# Designing a nanobody against a VapC family toxin

How can a binder cover exposed hydrophobic side chains while accommodating the acidic and basic residues around them? That is the problem posed by this largely helical site on a bacterial VapC family toxin, from a type II toxin-antitoxin system. All structures and binding outcomes here are computer predictions, not measurements.

Target: MIGLDTNVLVRYLVQDDPKQSQLASQLMSGFTSADPGYLSLIVLVETIWVLRRSYKLDPRDISRAILKLSSAEEILVESPEMVRRAARESAGGADFADALIVLSGRDSGCEYTATFDQRAAELDGMELLR

Starting nanobody: QVQLVESGGGLVQAGGSLRLSCAASGNISSNYIMGWYRQTPGSQRELVATINWGESYWAGNTNYVDSVKGRFTISGDNAKNTVYLQMSSLKPEDTAVYYCNLNRLLSPVLEEDNYWGQGTQVTVSS

Predicted complex (target, then binder):
């Protein structure tokens, strides 16, 4: 089982580097349900940040892509149900990392997650610290 | 729906120059990659050059396959939705059908259609 770093996943998704994107696509084509590629939460958060900030992609398109990746039999995603839920929240306007933070906290028994960020505090389960 | 129309191919002697054009029309999204591929009989299409297209500072960035660096230049005209490939110092090895491509970002996962032109023949004689 081979893990994917952020730069490999971005080259695969965006296809904007002739050499590296071809190599990334070749690697991805070799994965099977018996021998999948692995995507960690850290890689997903960083990838989404890059797609949003460097490529200015619409969060709804990013969410659709993450949902398809997390559902593919040849891809194993860390905490796949949490990732899919965070992706759906992000399509609705929430920050993906913030959604993961609150969901991860709930899974660990947190009453809520404290934040200084007013936008993040709009998420159910986050509270603004005053 | 996007349509791509190529022009500018032809016969040229080695060392010569050609300029290919590709005009895109139809309903085009904000961010995509336009580029040129080439193909000889019995081979897969080879990427030649790309240009990033959109509204961010990412737009306008270019990439080239090593074999054409320093000889080919890709550029775009946003007002005309047109991409150009300026080919100089042409070699017989550059003989191929050249295809324009428009690739929507995230296409490998979202399975959205890539758009291709019909191709234009470039023939470089020795």
């Amino acid at each position: 089982m081979i893990g994917l770093d952020t730069n490999v996943l971005v080259r695969y998704l965006v296809q904007d580097d002739p050499k590296q994107s071809q190599l990334a696509s070749q690697l991805m084509s070799g994965f099977t349900s018996a021998d999948p590629g692995y995507l960690s939460l850290i890689v997903l958060v960083e990838t989404i940040w890059v797609l949003r900030r460097s490529y200015k992609l619409d969060p709804r398109d990013i969410s659709r892509a993450i949902l398809k990746l997390s559902s593919a039999e040849e891809i194993l995603v860390e905490s796949p149900e949490m990732v899919r839920r965070a992706a759906r929240e992000s399509a609705g306007g929430a920050d993906f990392a913030d959604a993961l933070i609150v969901l991860s906290g709930r899974d660990s028994g947190c009453e809520y997650t404290a934040t200084f960020d007013q936008r993040a505090a709009e998420l159910d389960g986050m509270e603004l610290l005053r | 729906q996007v349509q791509l129309v190529e022009s500018g191919g032809g016969l040229v002697q080695a060392g010569g120059s050609l300029r290919l054009s590709c005009a895109a029309s139809g309903n085009i999204s904000s961010n995509y990659i336009m580029g040129w591929y080439r193909q000889t009989p019995g081979s897969q299409r080879e990427l030649v050059a790309t240009i990033n297209w959109g509204e961010s500072y990412w737009a306008g960035n270019t990439n080239y396959v090593d074999s054409v660096k320093g000889r080919f230049t890709i550029s775009g005209d946003n007002a005309k939705n047109t991409v150009y490939l300026q080919m100089s110092s042409l070699k017989p090895e550059d003989t191929a059908v050249y295809y324009c491509n428009l690739n929507r970002l995230l296409s490998p996962v979202l399975e959205e259609d890539n758009y291709w032109g019909q191709g234009t023949q470039v023939t470089v004689s020795s």

Residues are numbered sequentially along each chain, without an antibody numbering scheme. Replacements are always in the nanobody, and each mutant is built on and compared with the current lead, the best design so far.

At the start, the nanobody's CDR3 lays L105, L106, P108, V109 and L110 across a surface that includes target L13, L57, A65 and L69, while its E112 forms a salt bridge with target R64. CDR1 and CDR2 approach target V14, D16, Y55 and K56, and the framework reaches target D16 through P18.

1. What does L110Y+E112D do in CDR3? The mutant scores below the starting design. In the current lead, L110 rests against target R64 and A65, and E112 pairs with R64. The mutant has no reliable pose, so its contacts cannot be read. A bulky ring may fit poorly against the helix, or the shorter acid may fall short of the arginine, but the two effects cannot be separated.

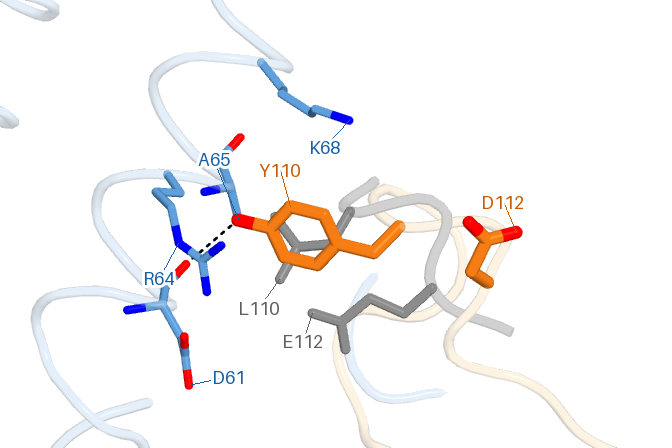
L110Y+E112D near target D61, R64, A65 and K68, with old side chains in gray, new ones in orange and target residues in blue. Dashes in these pictures mark polar contacts in a single prediction; the text goes by what most predictions agree on, which may be fewer bonds.

2. How does I33V+L105I fare? The modelled interaction gets stronger, and this mutant becomes the current lead. In CDR1, the smaller V33 keeps its contact with target D16 but gives up V14. In CDR3, I105 picks up V14, keeps target L57 and leaves Y55. Nanobody N31 also gains packing on L57, while R104 comes near the like-charged target R64. The hydrophobic side chains may share this surface more comfortably, though neither replacement can be credited alone.

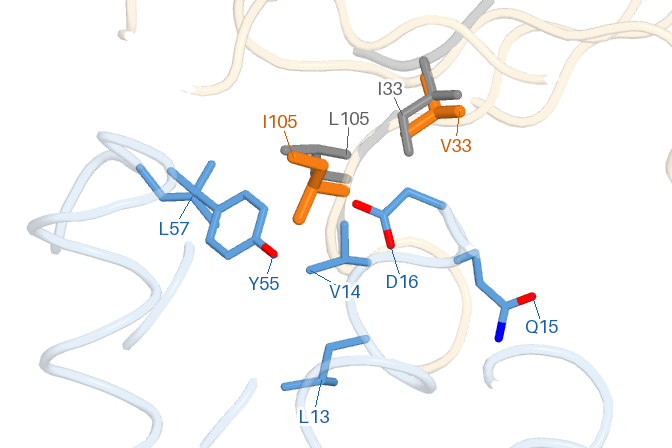
I33V+L105I with target L13, V14, Q15, D16, Y55 and L57.

3. What happens with L110I? The predicted effect is strongly negative. I110 touches target R64 and A65 just as leucine does, and nanobody P108 gains contact with target L13, so the contacts do not explain the drop. Isoleucine branches closer to the backbone than leucine, which suggests that exact shape matters here.

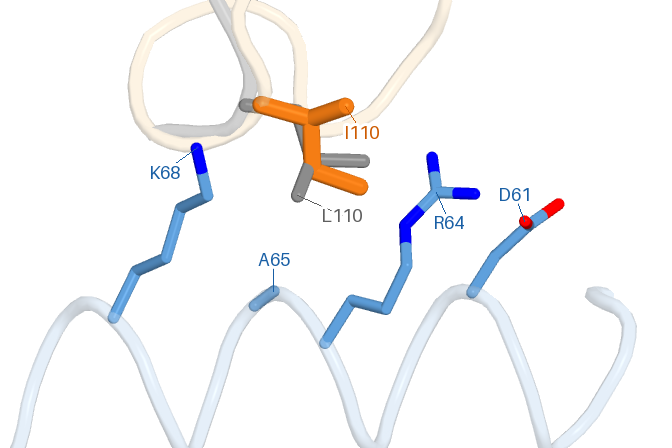
L110I beside target D61, R64, A65 and K68.

4. What follows from R104E+E112W in CDR3? The mutant comes out behind in the prediction. In the current lead, R104 forms a salt bridge with target D61, and E112 forms one with target R64. E104 makes no lasting contact and W112 merely lies against D61. Losing both charge pairs plausibly costs more than is saved by removing the repulsion between R104 and R64.

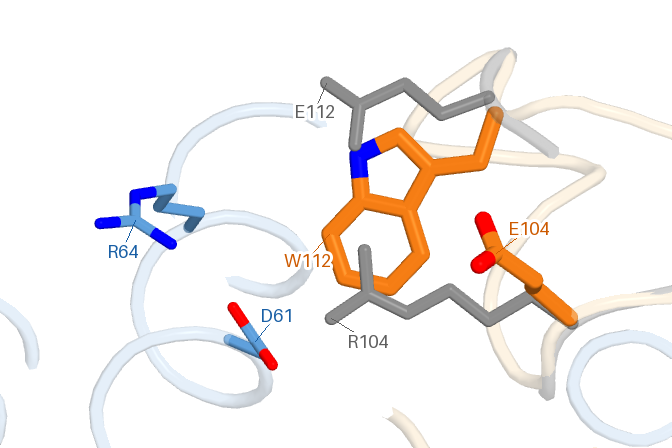
R104E+E112W with target D61 and R64.

5. How does the design respond to L106I? The calculation heavily disfavors it. L106 sits among target L13, L57, D61 and A65, and its backbone hydrogen-bonds to that of L13. I106 keeps the hydrogen bond and the other neighbors but no longer packs against L13, and CDR2 shifts toward target S54 and Y55. This pocket probably needs the reach of leucine's more distant branch.

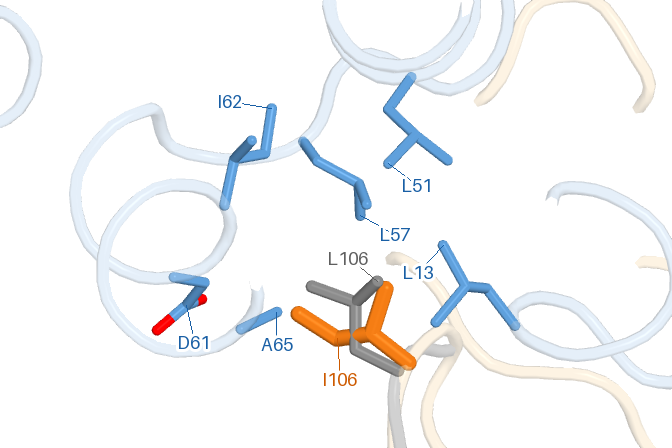
L106I among target L13, L51, L57, D61, I62 and A65.

6. And what of L106R? It scores far below the current lead. The model finds no dependable arrangement to replace leucine's packing and backbone bond. Although acidic target D61 is nearby, a long, charged side chain is probably ill suited to a mostly nonpolar pocket that appears to fit leucine closely.

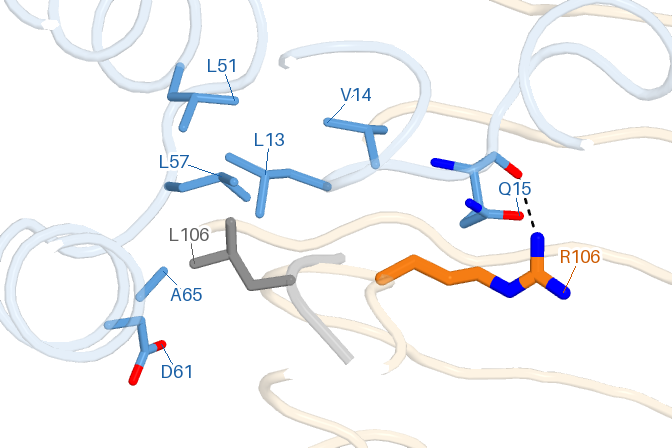
L106R with target L13, V14, Q15, L51, L57, D61 and A65.

7. What is the effect of S56P+E112A? The modelled interaction gets much weaker. In CDR2, P56 loses the serine's contact with target K56, which nanobody Y57 takes over. A112 cannot form the salt bridge with target R64, and nanobody N31 leaves target L57. The missing charge pair is a plausible cause, but proline may also constrain CDR2 unfavorably.

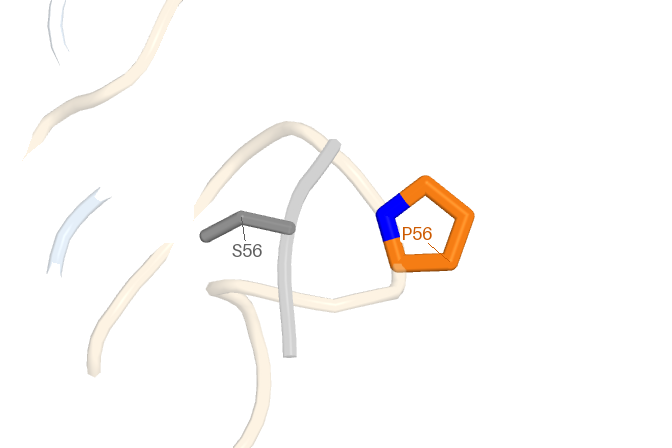
S56P, with the old binder laid onto the new pose and no target residue close enough to draw.

8. Where does S56D+W58I leave the design? The prediction is essentially unchanged, and the current lead stays. In that lead, S56 touches target K56, while W58 packs against target V14 and Y55 and hydrogen-bonds to D16. Neither new side chain holds a steady contact. These CDR2 contacts therefore seem to contribute little, unless their loss is offset, for example by nanobody P108 newly touching target L13.

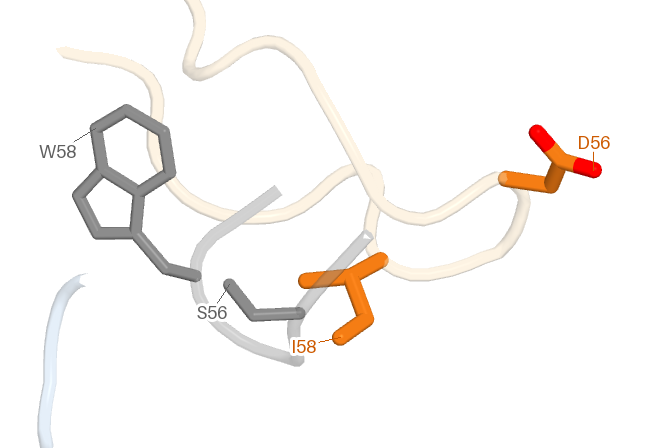
S56D+W58I, with the old binder laid onto the new pose and no target residue near enough to show.

9. What comes of V109W+E111Y in CDR3? The mutant falls far behind in the prediction. V109 normally nestles among target L13, A65, K68 and L69, whereas E111 has no regular partner. With both aromatic rings present, no trustworthy pose emerges. Tryptophan is probably too large for the valine's space, though the tyrosine may contribute.

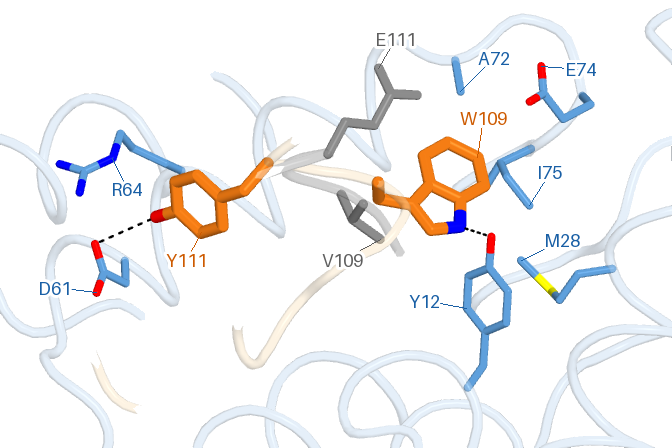
V109W+E111Y with target Y12, M28, D61, R64, A72, E74 and I75.

10. How does P108R+L110F compare? Its predicted effect is negative. R108 keeps proline's contacts with target Y12 and Q15 and adds a hydrogen bond to Q15, while F110 still lies on target R64 and A65. However, nanobody V109 loses target L13. Larger side chains, or the loss of proline's rigidity, may unsettle the loop by more than a hydrogen bond can repay.

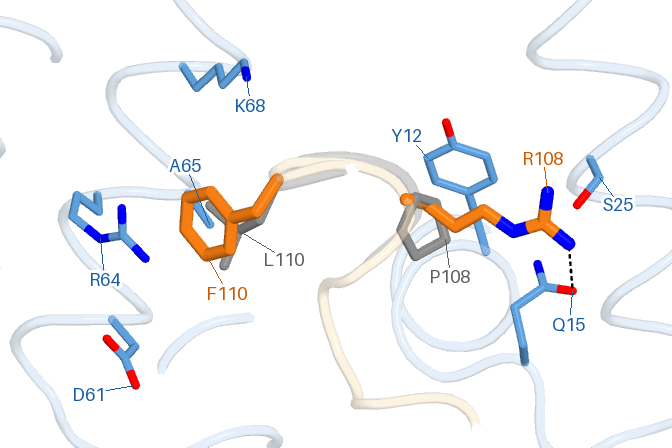
P108R+L110F with target Y12, Q15, S25, D61, R64, A65 and K68.

11. What does S30K do in CDR1? The calculation favors it, and it joins I33V+L105I in the current lead. Neither serine nor lysine keeps contact with the target, so no direct interaction explains the gain. The effect may be indirect, since CDR2 rearranges: its S56 moves from target K56 to Y55, its Y57 forms a backbone hydrogen bond with target S54, and its W58 packs on S54. A similar shift accompanies L106I, so the shift alone is no guarantee of improvement.

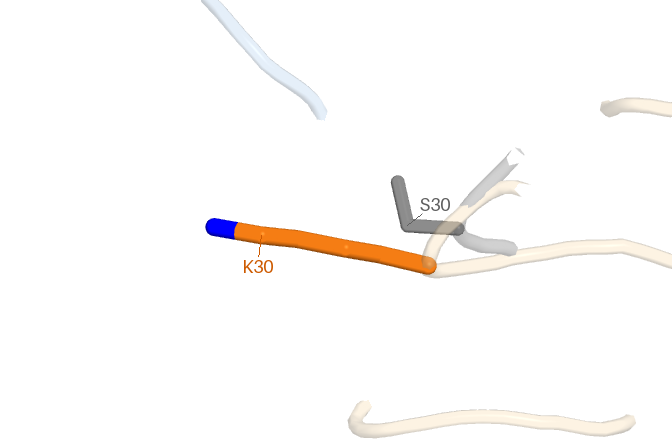
S30K, with no target residue within drawing range.

12. How does N103A+L110P turn out in CDR3? It scores well below the current lead, by a large margin. Beforehand, N103 only grazes target V14 and Q15, and L110 covers target R64 and A65. The mutant cannot be placed with confidence. Proline lacks leucine's shape and restricts the backbone, making it the likelier cause, but the alanine is not tested separately.

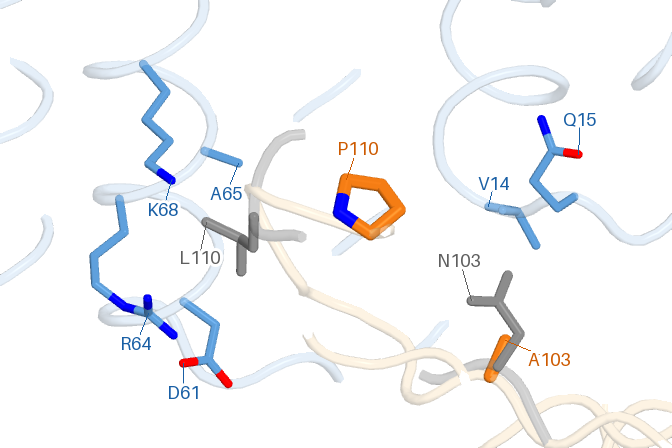
N103A+L110P, laid onto the earlier design's pose, with target V14, Q15, D61, R64, A65 and K68.

13. What is the result of S56L+L110Q? The predicted effect is sharply negative. The current lead has S56 against target Y55 and L110 against target R64 and A65, but the mutant's pose is too uncertain to interpret. Polar glutamine is probably a poor substitute for leucine on the alanine and the arginine's hydrocarbon stem, although L56 may share responsibility.

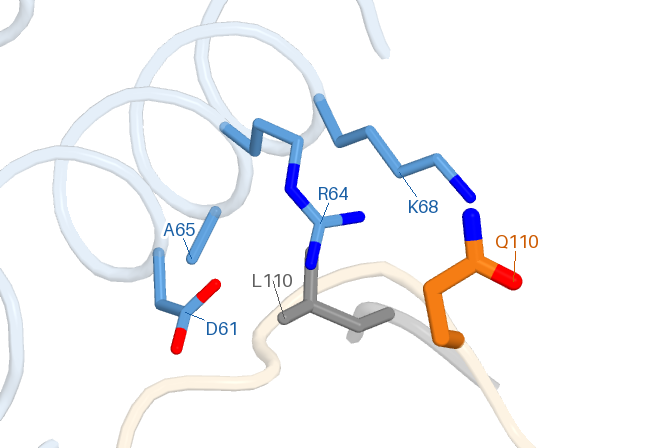
S56L+L110Q, laid onto the earlier design's pose, showing position 110 with target D61, R64, A65 and K68.

14. How does L110I behave now that the current lead carries S30K? It is again strongly disfavored by the calculation. This time there is no credible pose in which to look for the contacts with target R64 and A65. The repeated result supports the inference that this position needs leucine's shape as well as its hydrophobicity.

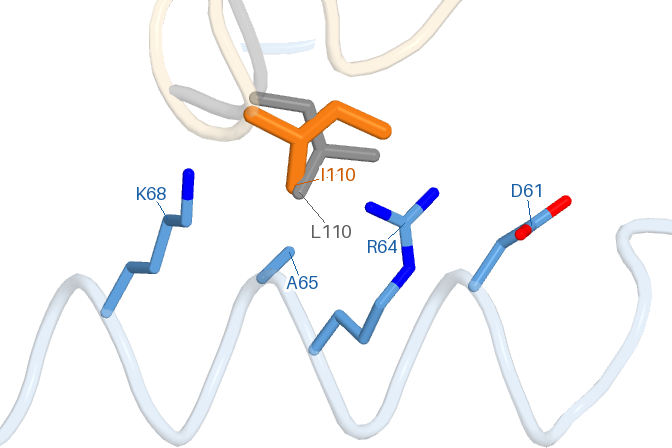
L110I in the S30K background, with target D61, R64, A65 and K68.

15. What does Y57G+N103H bring? The mutant comes out ahead in the prediction and becomes the current lead. Where N103 only brushes target V14 and Q15, H103 hydrogen-bonds to the backbone of both and packs against Q15. In CDR2, G57 gives up the tyrosine's packing and backbone bond with target S54. Nanobody N31 loses its hydrogen bonds to the backbone of target Y55 and K56, and S56 leaves Y55, while framework N63 gains packing on target D16. Histidine's polar ring plausibly anchors CDR3 well enough to outweigh these losses, but glycine's flexibility may also help.

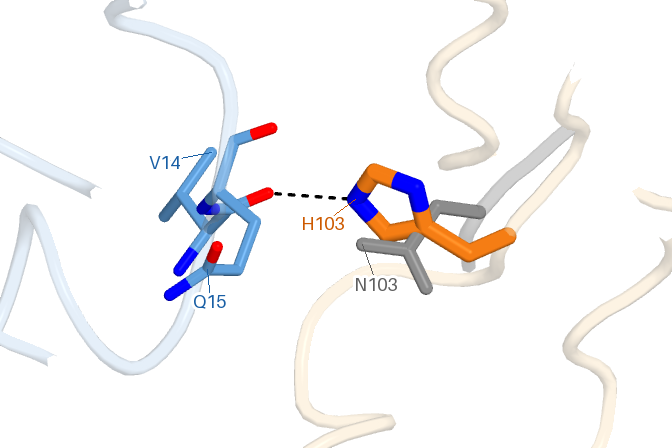
The N103H replacement of Y57G+N103H, with target V14 and Q15.

The best design overall carries S30K+I33V+Y57G+N103H+L105I. It scores far above the start, and its predicted interface is confident.

Final nanobody: QVQLVESGGGLVQAGGSLRLSCAASGNISKNYVMGWYRQTPGSQRELVATINWGESGWAGNTNYVDSVKGRFTISGDNAKNTVYLQMSSLKPEDTAVYYCNLHRILSPVLEEDNYWGQGTQVTVSS

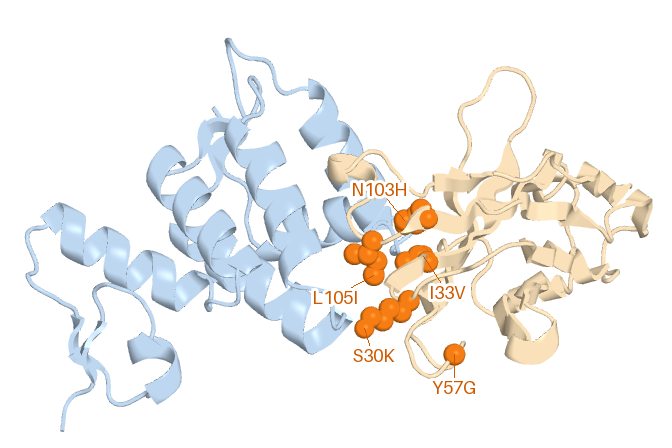
The final complex, with the target in pale blue, the nanobody in pale orange and side chains that differ from the start as orange spheres.

What does this target want from a binder? The predictions favor a closely fitted, hydrophobic CDR3. Leucine at 106 fills the pocket formed by target L13, L57, D61, I62 and A65, and leucine at 110 covers target R64 and A65. These are the best-supported preferences, since even isoleucine is disfavored at each. Around them, the favored design places I105 on target V14, Y55 and L57, P108 on target Y12 and Q15, and a compact V109 between target L13 and L69.

At the polar rim, the predictions favor keeping a base at 104 for target D61 and glutamate at 112 for target R64, although these positions are only tested in paired replacements. H103 supplies hydrogen bonds to the backbone of target V14 and Q15, while nanobody T50, N52 and N63 hydrogen-bond to target D16. Lysine at 30 is favored without a direct contact, and the CDR2 contacts at 56 to 58 appear more dispensable. The changes to avoid, by these calculations, are reshaping either leucine, putting a charge into the pocket at 106, crowding 108 to 110 with large side chains, and removing the salt bridges.